Biochemist: The target is a phosphopantetheine-binding protein from an unclassified Streptomyces: MSETLSRGPKAGSTEEVQQLTLEWVAELLEDPQAGPDDNFLDLGGHSMLALQLSQRAKDRFGAEYDIKVLFEGSIAEAGADLAARTTIS

The starting binder is a nanobody, numbered sequentially along its chain: QVQLVESGGGSAQPGGSLRLSCAVSGSIENIIVSGWFRQAPGKQRELVARIMSGSGKTNYADSVKGRFTISRDNGWNTVYLQSNSLKPEDSAVYYCNVINLITDENDVEDYWGQGTQVTVSS

The two are predicted to dock like this:
């Protein structure tokens, strides 16, 4: 029985964080076709939805998205950035 | 206290050009996204062009690609839309939009101009 991988607030792998981020974006924007290379604003996101997305991240991972990364980059980049900030190294 | 003032609108002939400007005044220092939207009577407001301050990446509506160019002045809070080869279907109220990053709050503010009319004769 090993618990060395994810005790405490660690969010799991970058891929797991990116997948959850994509699922939340698709849900909040009601766009099941949202993909990891898409940009949040191009999909119809805006500041109120970004706050809701960050609240989900706070609840799940204890951290929020960097909103500059979320608005300027891809969904995958936003998730990777969040993962890096919730991981101890 | 923050104001966006559009200028450069007006009437044009088909095939003509207009350059729209959006001057941002007030306490706004960290614009990360700038854009132009338009709304014709009876239609939804639509994106015309957008530019990301960090990457410089631009996006254009298909209907204006190759004819319109969005740009920003470095060091100035002014956004431009160079609108060439104008068509009657480009007639609309054009709105400037900027998104300001509030870094110490990890938050943004959306600002909109009041709009400038572009009318291209048919």
């Amino acid at each position: 029985m090993s618990e060395t991988l994810s005790r405490g607030p660690k969010a799991g792998s970058t891929e797991e964080v990116q997948q959850l981020t994509l699922e939340w974006v698709a849900e909040l924007l009601e766009d099941p076709q949202a993909g990891p290379d898409d940009n949040f604003l191009d999909l119809g996101g805006h500041s109120m939805l970004a706050l809701q997305l960050s609240q989900r991240a706070k609840d799940r991972f204890g951290a929020e998205y960097d909103i500059k990364v979320l608005f300027e980059g891809s969904i995958a980049e936003a998730g990777a950035d969040l993962a890096a900030r919730t991981t101890i190294s | 206290q923050v104001q966006l003032v559009e200028s450069g609108g007006g009437s044009a002939q088909p095939g003509g050009s207009l350059r729209l400007s959006c001057a941002v005044s007030g306490s706004i220092e960290n614009i990360i996204v700038s854009g132009w939207f338009r709304q014709a009577p009876g239609k939804q407001r639509e994106l015309v062009a957008r530019i990301m301050s960090g990457s410089g990446k631009t996006n254009y509506a298909d209907s204006v690609k190759g004819r319109f160019t969005i740009s920003r002045d470095n060091g100035w809070n002014t956004v431009y839309l160079q609108s060439n080869s104008l068509k009657p279907e480009d007639s609309a109220v054009y709105y400037c939009n900027v998104i300001n990053l509030i870094t110490d709050e990890n938050d943004v503010e959306d600002y909109w101009g009041q709009g400038t009319q572009v009318t291209v004769s048919s």

Structural biologist: All the structures and binding outcomes here come from computation rather than measurement.

Biochemist: What do the binder mutations Leu101Tyr and Asp107Thr, both in CDR3, do?

Structural biologist: The pair ranks higher and becomes the baseline. Leu101 rests against the target's Lys68, while the larger tyrosine also reaches its Ile67. Asp107 only grazes the target, and threonine makes no lasting contact. The broader aromatic surface may help, but neither mutation is tested alone.

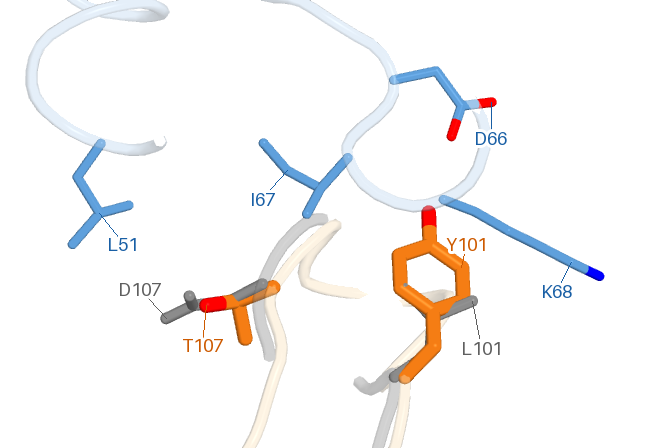
Leu101Tyr and Asp107Thr near target Leu51, Asp66, Ile67 and Lys68, with old side chains gray, new ones orange and target residues blue. These views use one predicted model apiece and draw its polar contacts as dashes; only those that persist from model to model count as bonds in the text.

Biochemist: And Asn59Leu in CDR2 with Asn106Val in CDR3?

Structural biologist: That ranks far lower. In the baseline, Asn59 hydrogen-bonds to target Asp42, and Asn106 to target Glu64 and the backbone of Tyr65 and Ile67. Neither new side chain can hydrogen-bond, but with no reliable placement of the binder, the cause is uncertain.

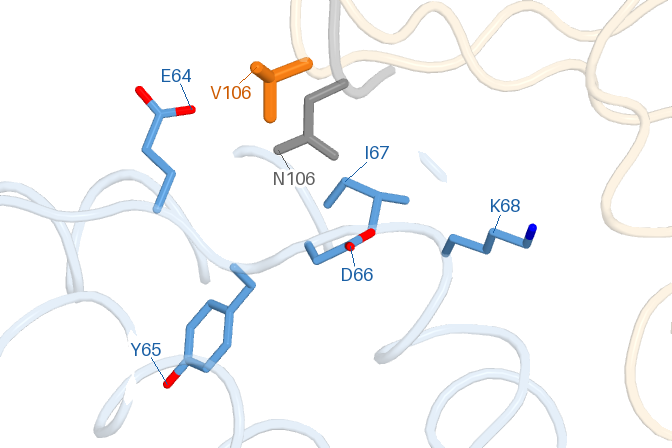
Asn106Val beside target residues Glu64 through Lys68.

Biochemist: How does Arg50Val in CDR2 fare?

Structural biologist: It is predicted to be strongly deleterious. Arg50 forms a salt bridge with target Asp42, whereas valine only leans on target Leu41. The binder's Asn106 also loses its bond to Glu64. A short, nonpolar side chain seems poorly suited to this partly acidic patch.

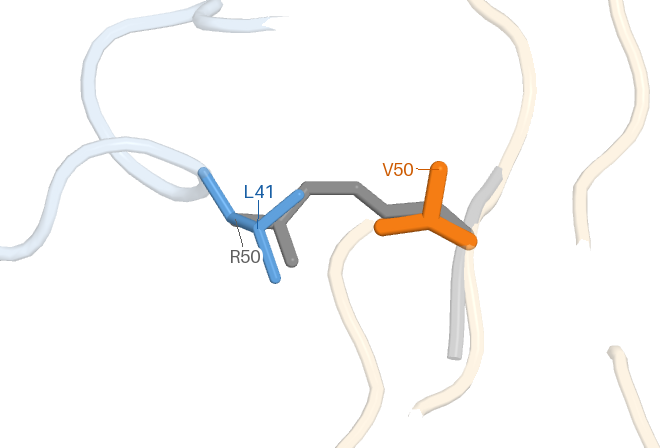
Arg50Val near target Leu41, with the old binder laid onto the new pose.

Biochemist: What about Gly54Val in CDR2 with Asn106Asp?

Structural biologist: The design ranks far lower. Gly54 sits at the edge of target Glu72, where valine might crowd the loop, and Asp106 would bring negative charge near target Glu64. These are guesses, since the predicted complex is too uncertain to show new contacts.

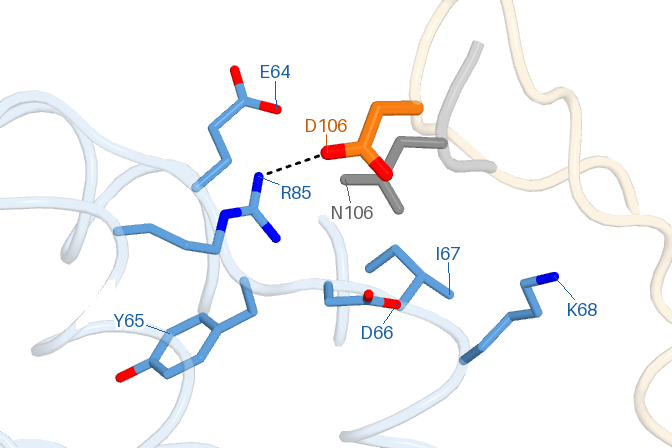
Asn106Asp with target Glu64 through Lys68 and Arg85.

Biochemist: Next are Arg50Asn and Met52His, both in CDR2.

Structural biologist: Together they rank lower. Both new residues hydrogen-bond to target Asp42, although the original Met52 hardly reaches the target. But Arg50's salt bridge is gone, as are Asn106's bonds to Glu64 and Tyr65. Neutral hydrogen bonds may be a poor exchange for the charge pair.

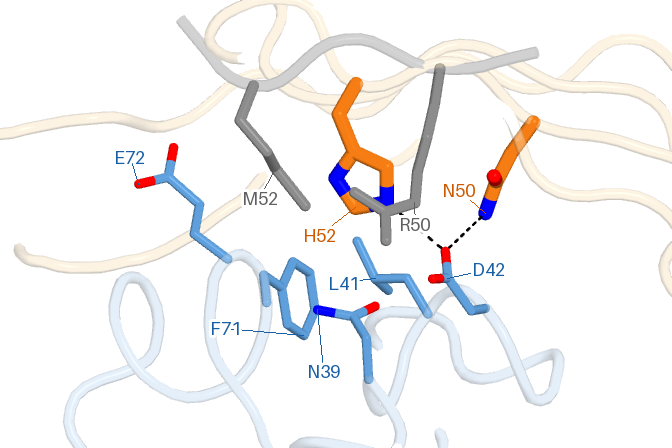
Met52His and Arg50Asn near target Asn39, Leu41, Asp42, Phe71 and Glu72.

Biochemist: What happens with Ile32Leu in CDR1 and Arg50Lys?

Structural biologist: They are predicted to be strongly deleterious. Lysine keeps the salt bridge to target Asp42, and leucine keeps isoleucine's contacts with target Lys68 and Phe71, adding Glu72. The contacts don't explain the drop.

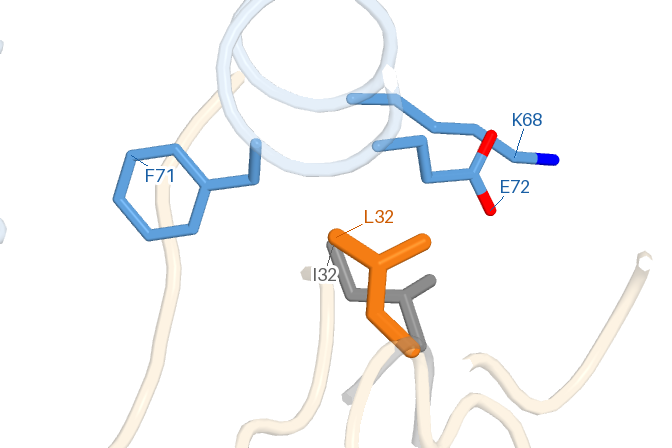
Ile32Leu beside target Lys68, Phe71 and Glu72.

Biochemist: And Met52Arg with Thr58Ala, both in CDR2?

Structural biologist: This pair ranks higher and joins the baseline. Where methionine only skims the surface, Arg52 forms a salt bridge with target Asp42, hydrogen-bonds to Asn39 and the Phe71 backbone, and lies against Leu41 and Glu72. The binder's Gly54 and Ser55 gain backbone bonds to Glu72, and Arg50 now bonds to the backbone of target Gly45. Position 58 has no stable contact either way. Arginine's reach and charge are the likely explanation, though it isn't tested alone.

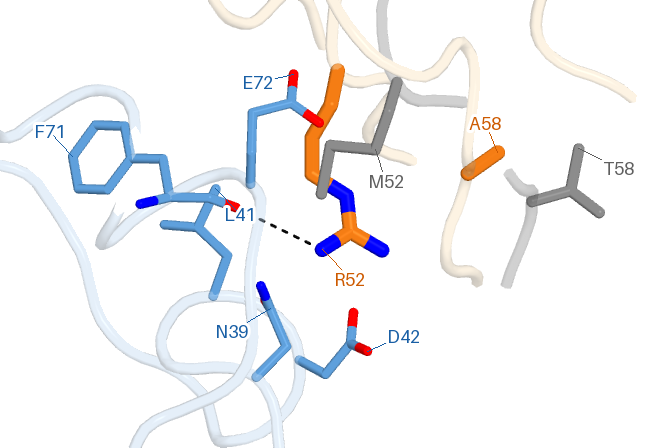
Met52Arg and Thr58Ala, shown with target Asn39, Leu41, Asp42, Phe71 and Glu72.

Biochemist: How do Ile32Thr and Thr107Ile compare with that baseline?

Structural biologist: They rank far lower. Thr32 loses isoleucine's contact with target Phe71, and Ile107 gives up a marginal one with Leu51. The binder shifts, gaining contacts around target Gly44 and His46 while its Val33 leaves Phe71 and its Arg52 leaves Leu41 and Glu72. A smaller, polar residue at 32 may hold the aromatic ring poorly, but either mutation could be responsible.

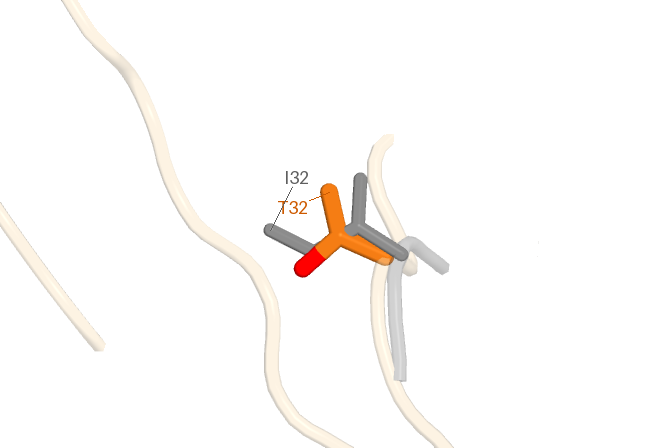
Ile32Thr with the old binder laid onto the new pose and no target residue near enough to draw.

Biochemist: What does Ile32Leu do by itself?

Structural biologist: It ranks lower. Leucine keeps the contact with target Phe71 and adds Lys68. Elsewhere, the binder's Lys57 and Asn59 gain bonds to Asp42, but Ser55 loses one to Glu72. Isoleucine's branching may seat the loop better, although the contacts give no clear reason.

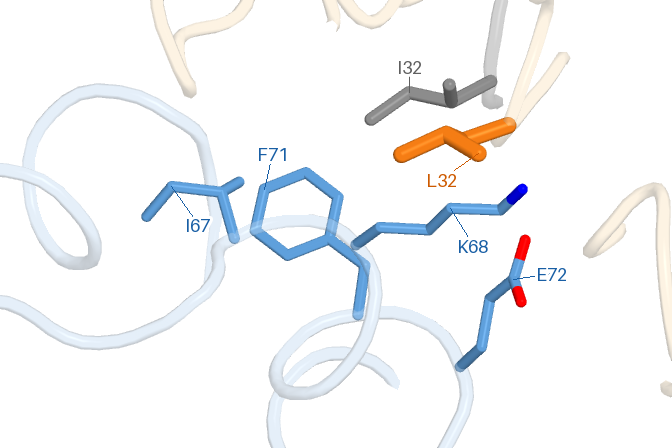
Ile32Leu near target Ile67, Lys68, Phe71 and Glu72.

Biochemist: And Ser53Asn in CDR2 with Tyr101Gln?

Structural biologist: The combination is predicted to be deleterious. Position 53 only brushes target Glu72, before and after. Gln101 hydrogen-bonds to target Asp66 but gives up tyrosine's packing against Ile67 and Lys68, and Asn106 loses its bond to the Ile67 backbone. The lost ring surface may matter more than the new bond.

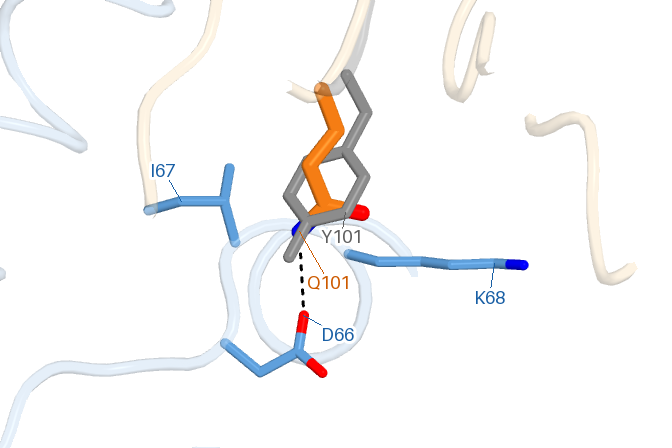
Tyr101Gln beside target Asp66, Ile67 and Lys68.

Biochemist: What comes of Arg50Val with Ser55Asn, also in CDR2?

Structural biologist: That trial ranks far lower. Arg50's contacts with target Leu41 and Gly45 disappear, as do Ser55's hydrogen bonds to Glu72, and neither replacement engages the target. Arg52 and Gly54 also let go of Glu72. Val50 already fares badly alone on an earlier baseline, so Asn55's share is unclear.

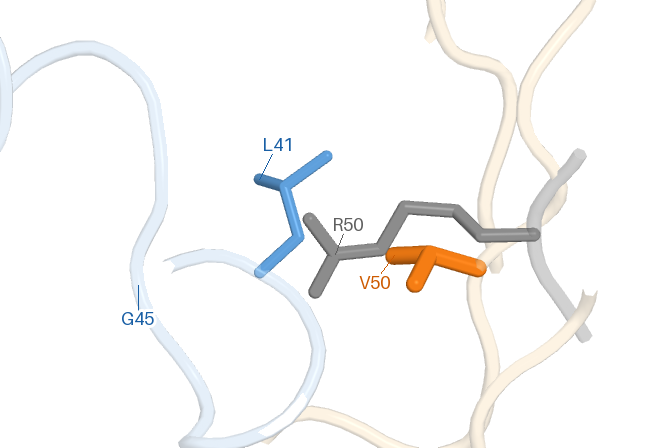
Arg50Val near target Leu41 and Gly45.

Biochemist: What about Ser55Glu alone?

Structural biologist: It is predicted to be strongly deleterious. Serine's bonds to target Glu72 vanish, and glutamate finds no partner. The binder's Ile32 and Ser53 pick up Glu72, but Arg52 and Gly54 lose it, and Val33 leaves Phe71. Repulsion between the two glutamates is a plausible cause.

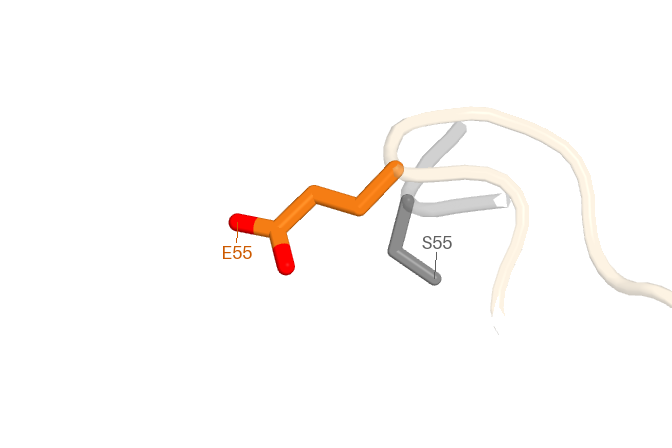
Ser55Glu with the old binder laid onto the new pose and no target residue within drawing range.

Biochemist: And Arg52Thr with Ser55Ala?

Structural biologist: These rank lower. Threonine only skims target Phe71 and Glu72, losing arginine's salt bridge and hydrogen bonds. Alanine has no hydroxyl to offer Glu72, and Gly54's bond to that residue goes too. This fits the idea that the acidic patch favors positive charge and hydrogen-bond donors.

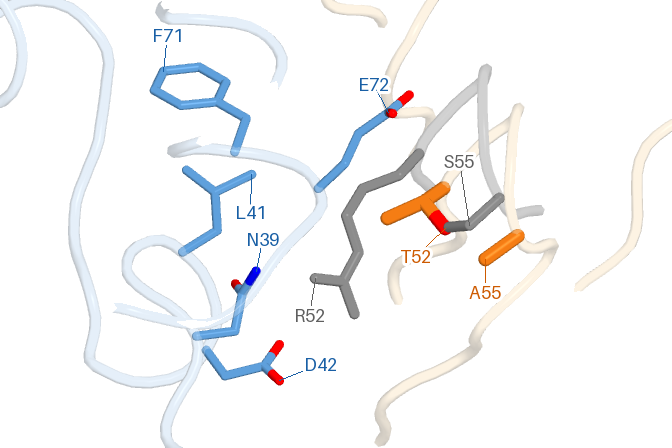
Arg52Thr and Ser55Ala near target Asn39, Leu41, Asp42, Phe71 and Glu72.

Biochemist: How does Ser55Asn fare with Asn106Ser?

Structural biologist: It ranks far lower. The baseline's Ser55 bonds to target Glu72, and its Asn106 to Glu64, Tyr65 and Ile67. The variant has no trustworthy binding arrangement, so I can't say what replaces those bonds or which mutation matters.

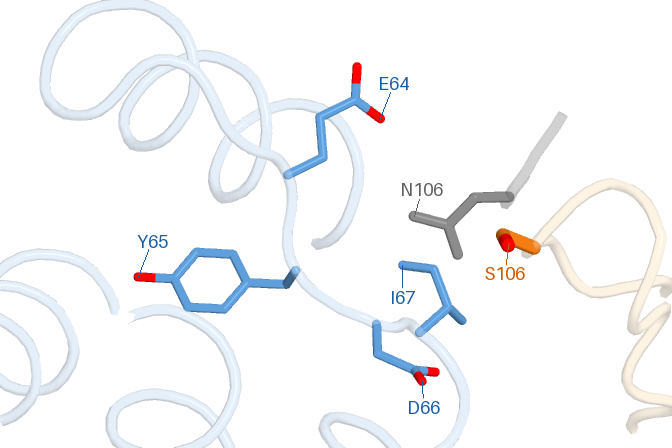
Asn106Ser beside target Glu64, Tyr65, Asp66 and Ile67.

Biochemist: What does Arg50His do?

Structural biologist: This mutation ranks lower. Histidine keeps the contact with target Leu41 and hydrogen-bonds to Asp42, but loses the bond to the Gly45 backbone. Arg52 comes off Leu41, and Gly54 and Ser55 lose their backbone bonds to Glu72. Arginine's length and multiple donors may help position the whole loop.

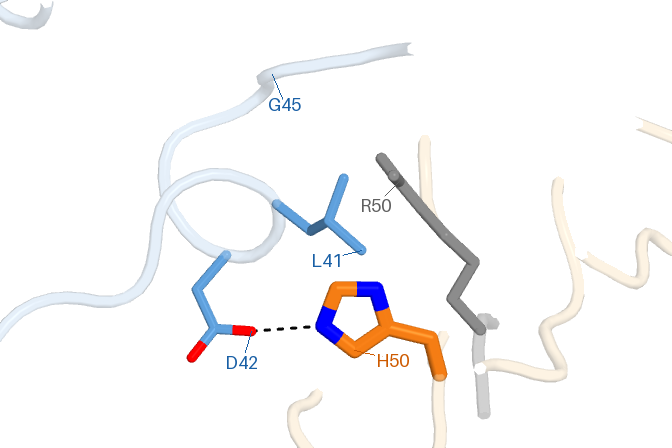
Arg50His with target Leu41, Asp42 and Gly45.

Biochemist: And Asn106Leu?

Structural biologist: It is predicted to be beneficial and becomes the baseline. Asparagine's bonds to target Glu64 and Tyr65 go, while leucine lies against Asp66 and its backbone hydrogen-bonds to that of Ile67. Elsewhere, Arg50 gains a bond to the Leu41 backbone, and Lys57 and Asn59 engage Asp42, although Ile32 leaves Phe71, Val33 leaves Leu41 and Ser55 loses its backbone bond to Glu72. Asparagine's side-chain bonds thus appear dispensable. Leucine's packing may compensate, and the earlier losses involving position 106 could owe something to their accompanying mutations.

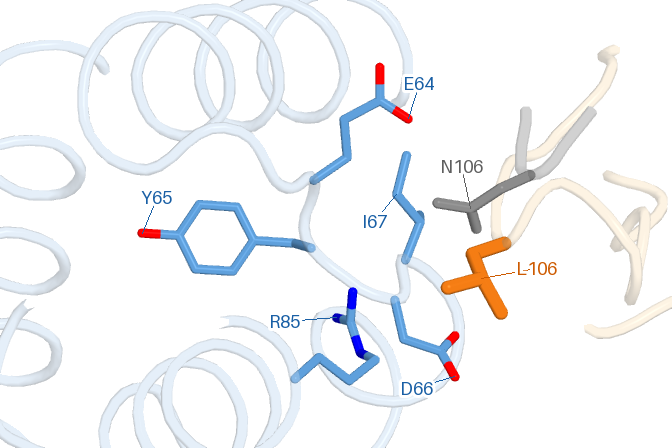
Asn106Leu near target Glu64 through Ile67 and Arg85.

Biochemist: Which design is best overall?

Structural biologist: The one carrying Met52Arg, Thr58Ala, Leu101Tyr, Asn106Leu and Asp107Thr. It ranks far higher than the start, and its interface is predicted with confidence: QVQLVESGGGSAQPGGSLRLSCAVSGSIENIIVSGWFRQAPGKQRELVARIRSGSGKANYADSVKGRFTISRDNGWNTVYLQSNSLKPEDSAVYYCNVINYITDELTVEDYWGQGTQVTVSS

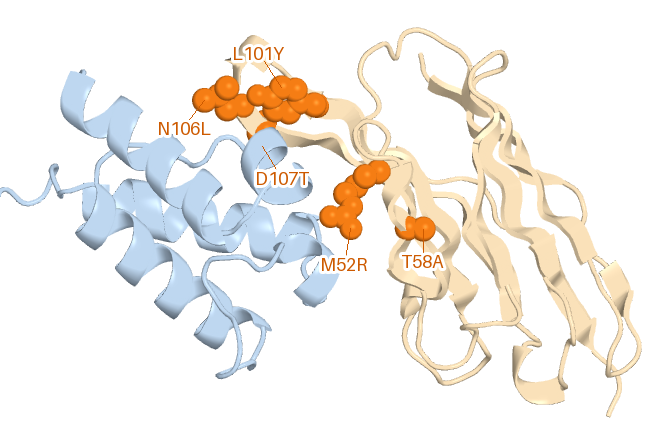
The final complex, with the target pale blue, the binder pale orange and side chains that differ from the start as orange spheres.

Biochemist: So what does this target want from a binder?

Structural biologist: The predictions favor positive charge and hydrogen-bond donors in CDR2, facing target Asp42 and Glu72. Arg52 and Lys57 form salt bridges with Asp42, Asn59 hydrogen-bonds to it, and Gly54's backbone bonds to Glu72. Arg50 holds Leu41 and the Gly45 backbone, and every design replacing it ranks lower. Small, polar serine is preferred at 55.

Around target Asp66, Ile67, Lys68 and Phe71, they favor hydrophobic and aromatic side chains. The binder's Val33 and Ile99 cover Phe71, Ile32 meets Lys68, Val108 meets Ile67, and Tyr101 and Leu106 lie against Asp66. Tyr101 also hydrogen-bonds to Asp66, as Asp110 does to target Ser47.

They disfavor shortening either arginine, putting an acid at 55, and even the conservative swap to leucine at 32. Trading tyrosine's ring at 101 for a polar side chain also looks unfavorable, though that evidence comes from a paired mutation.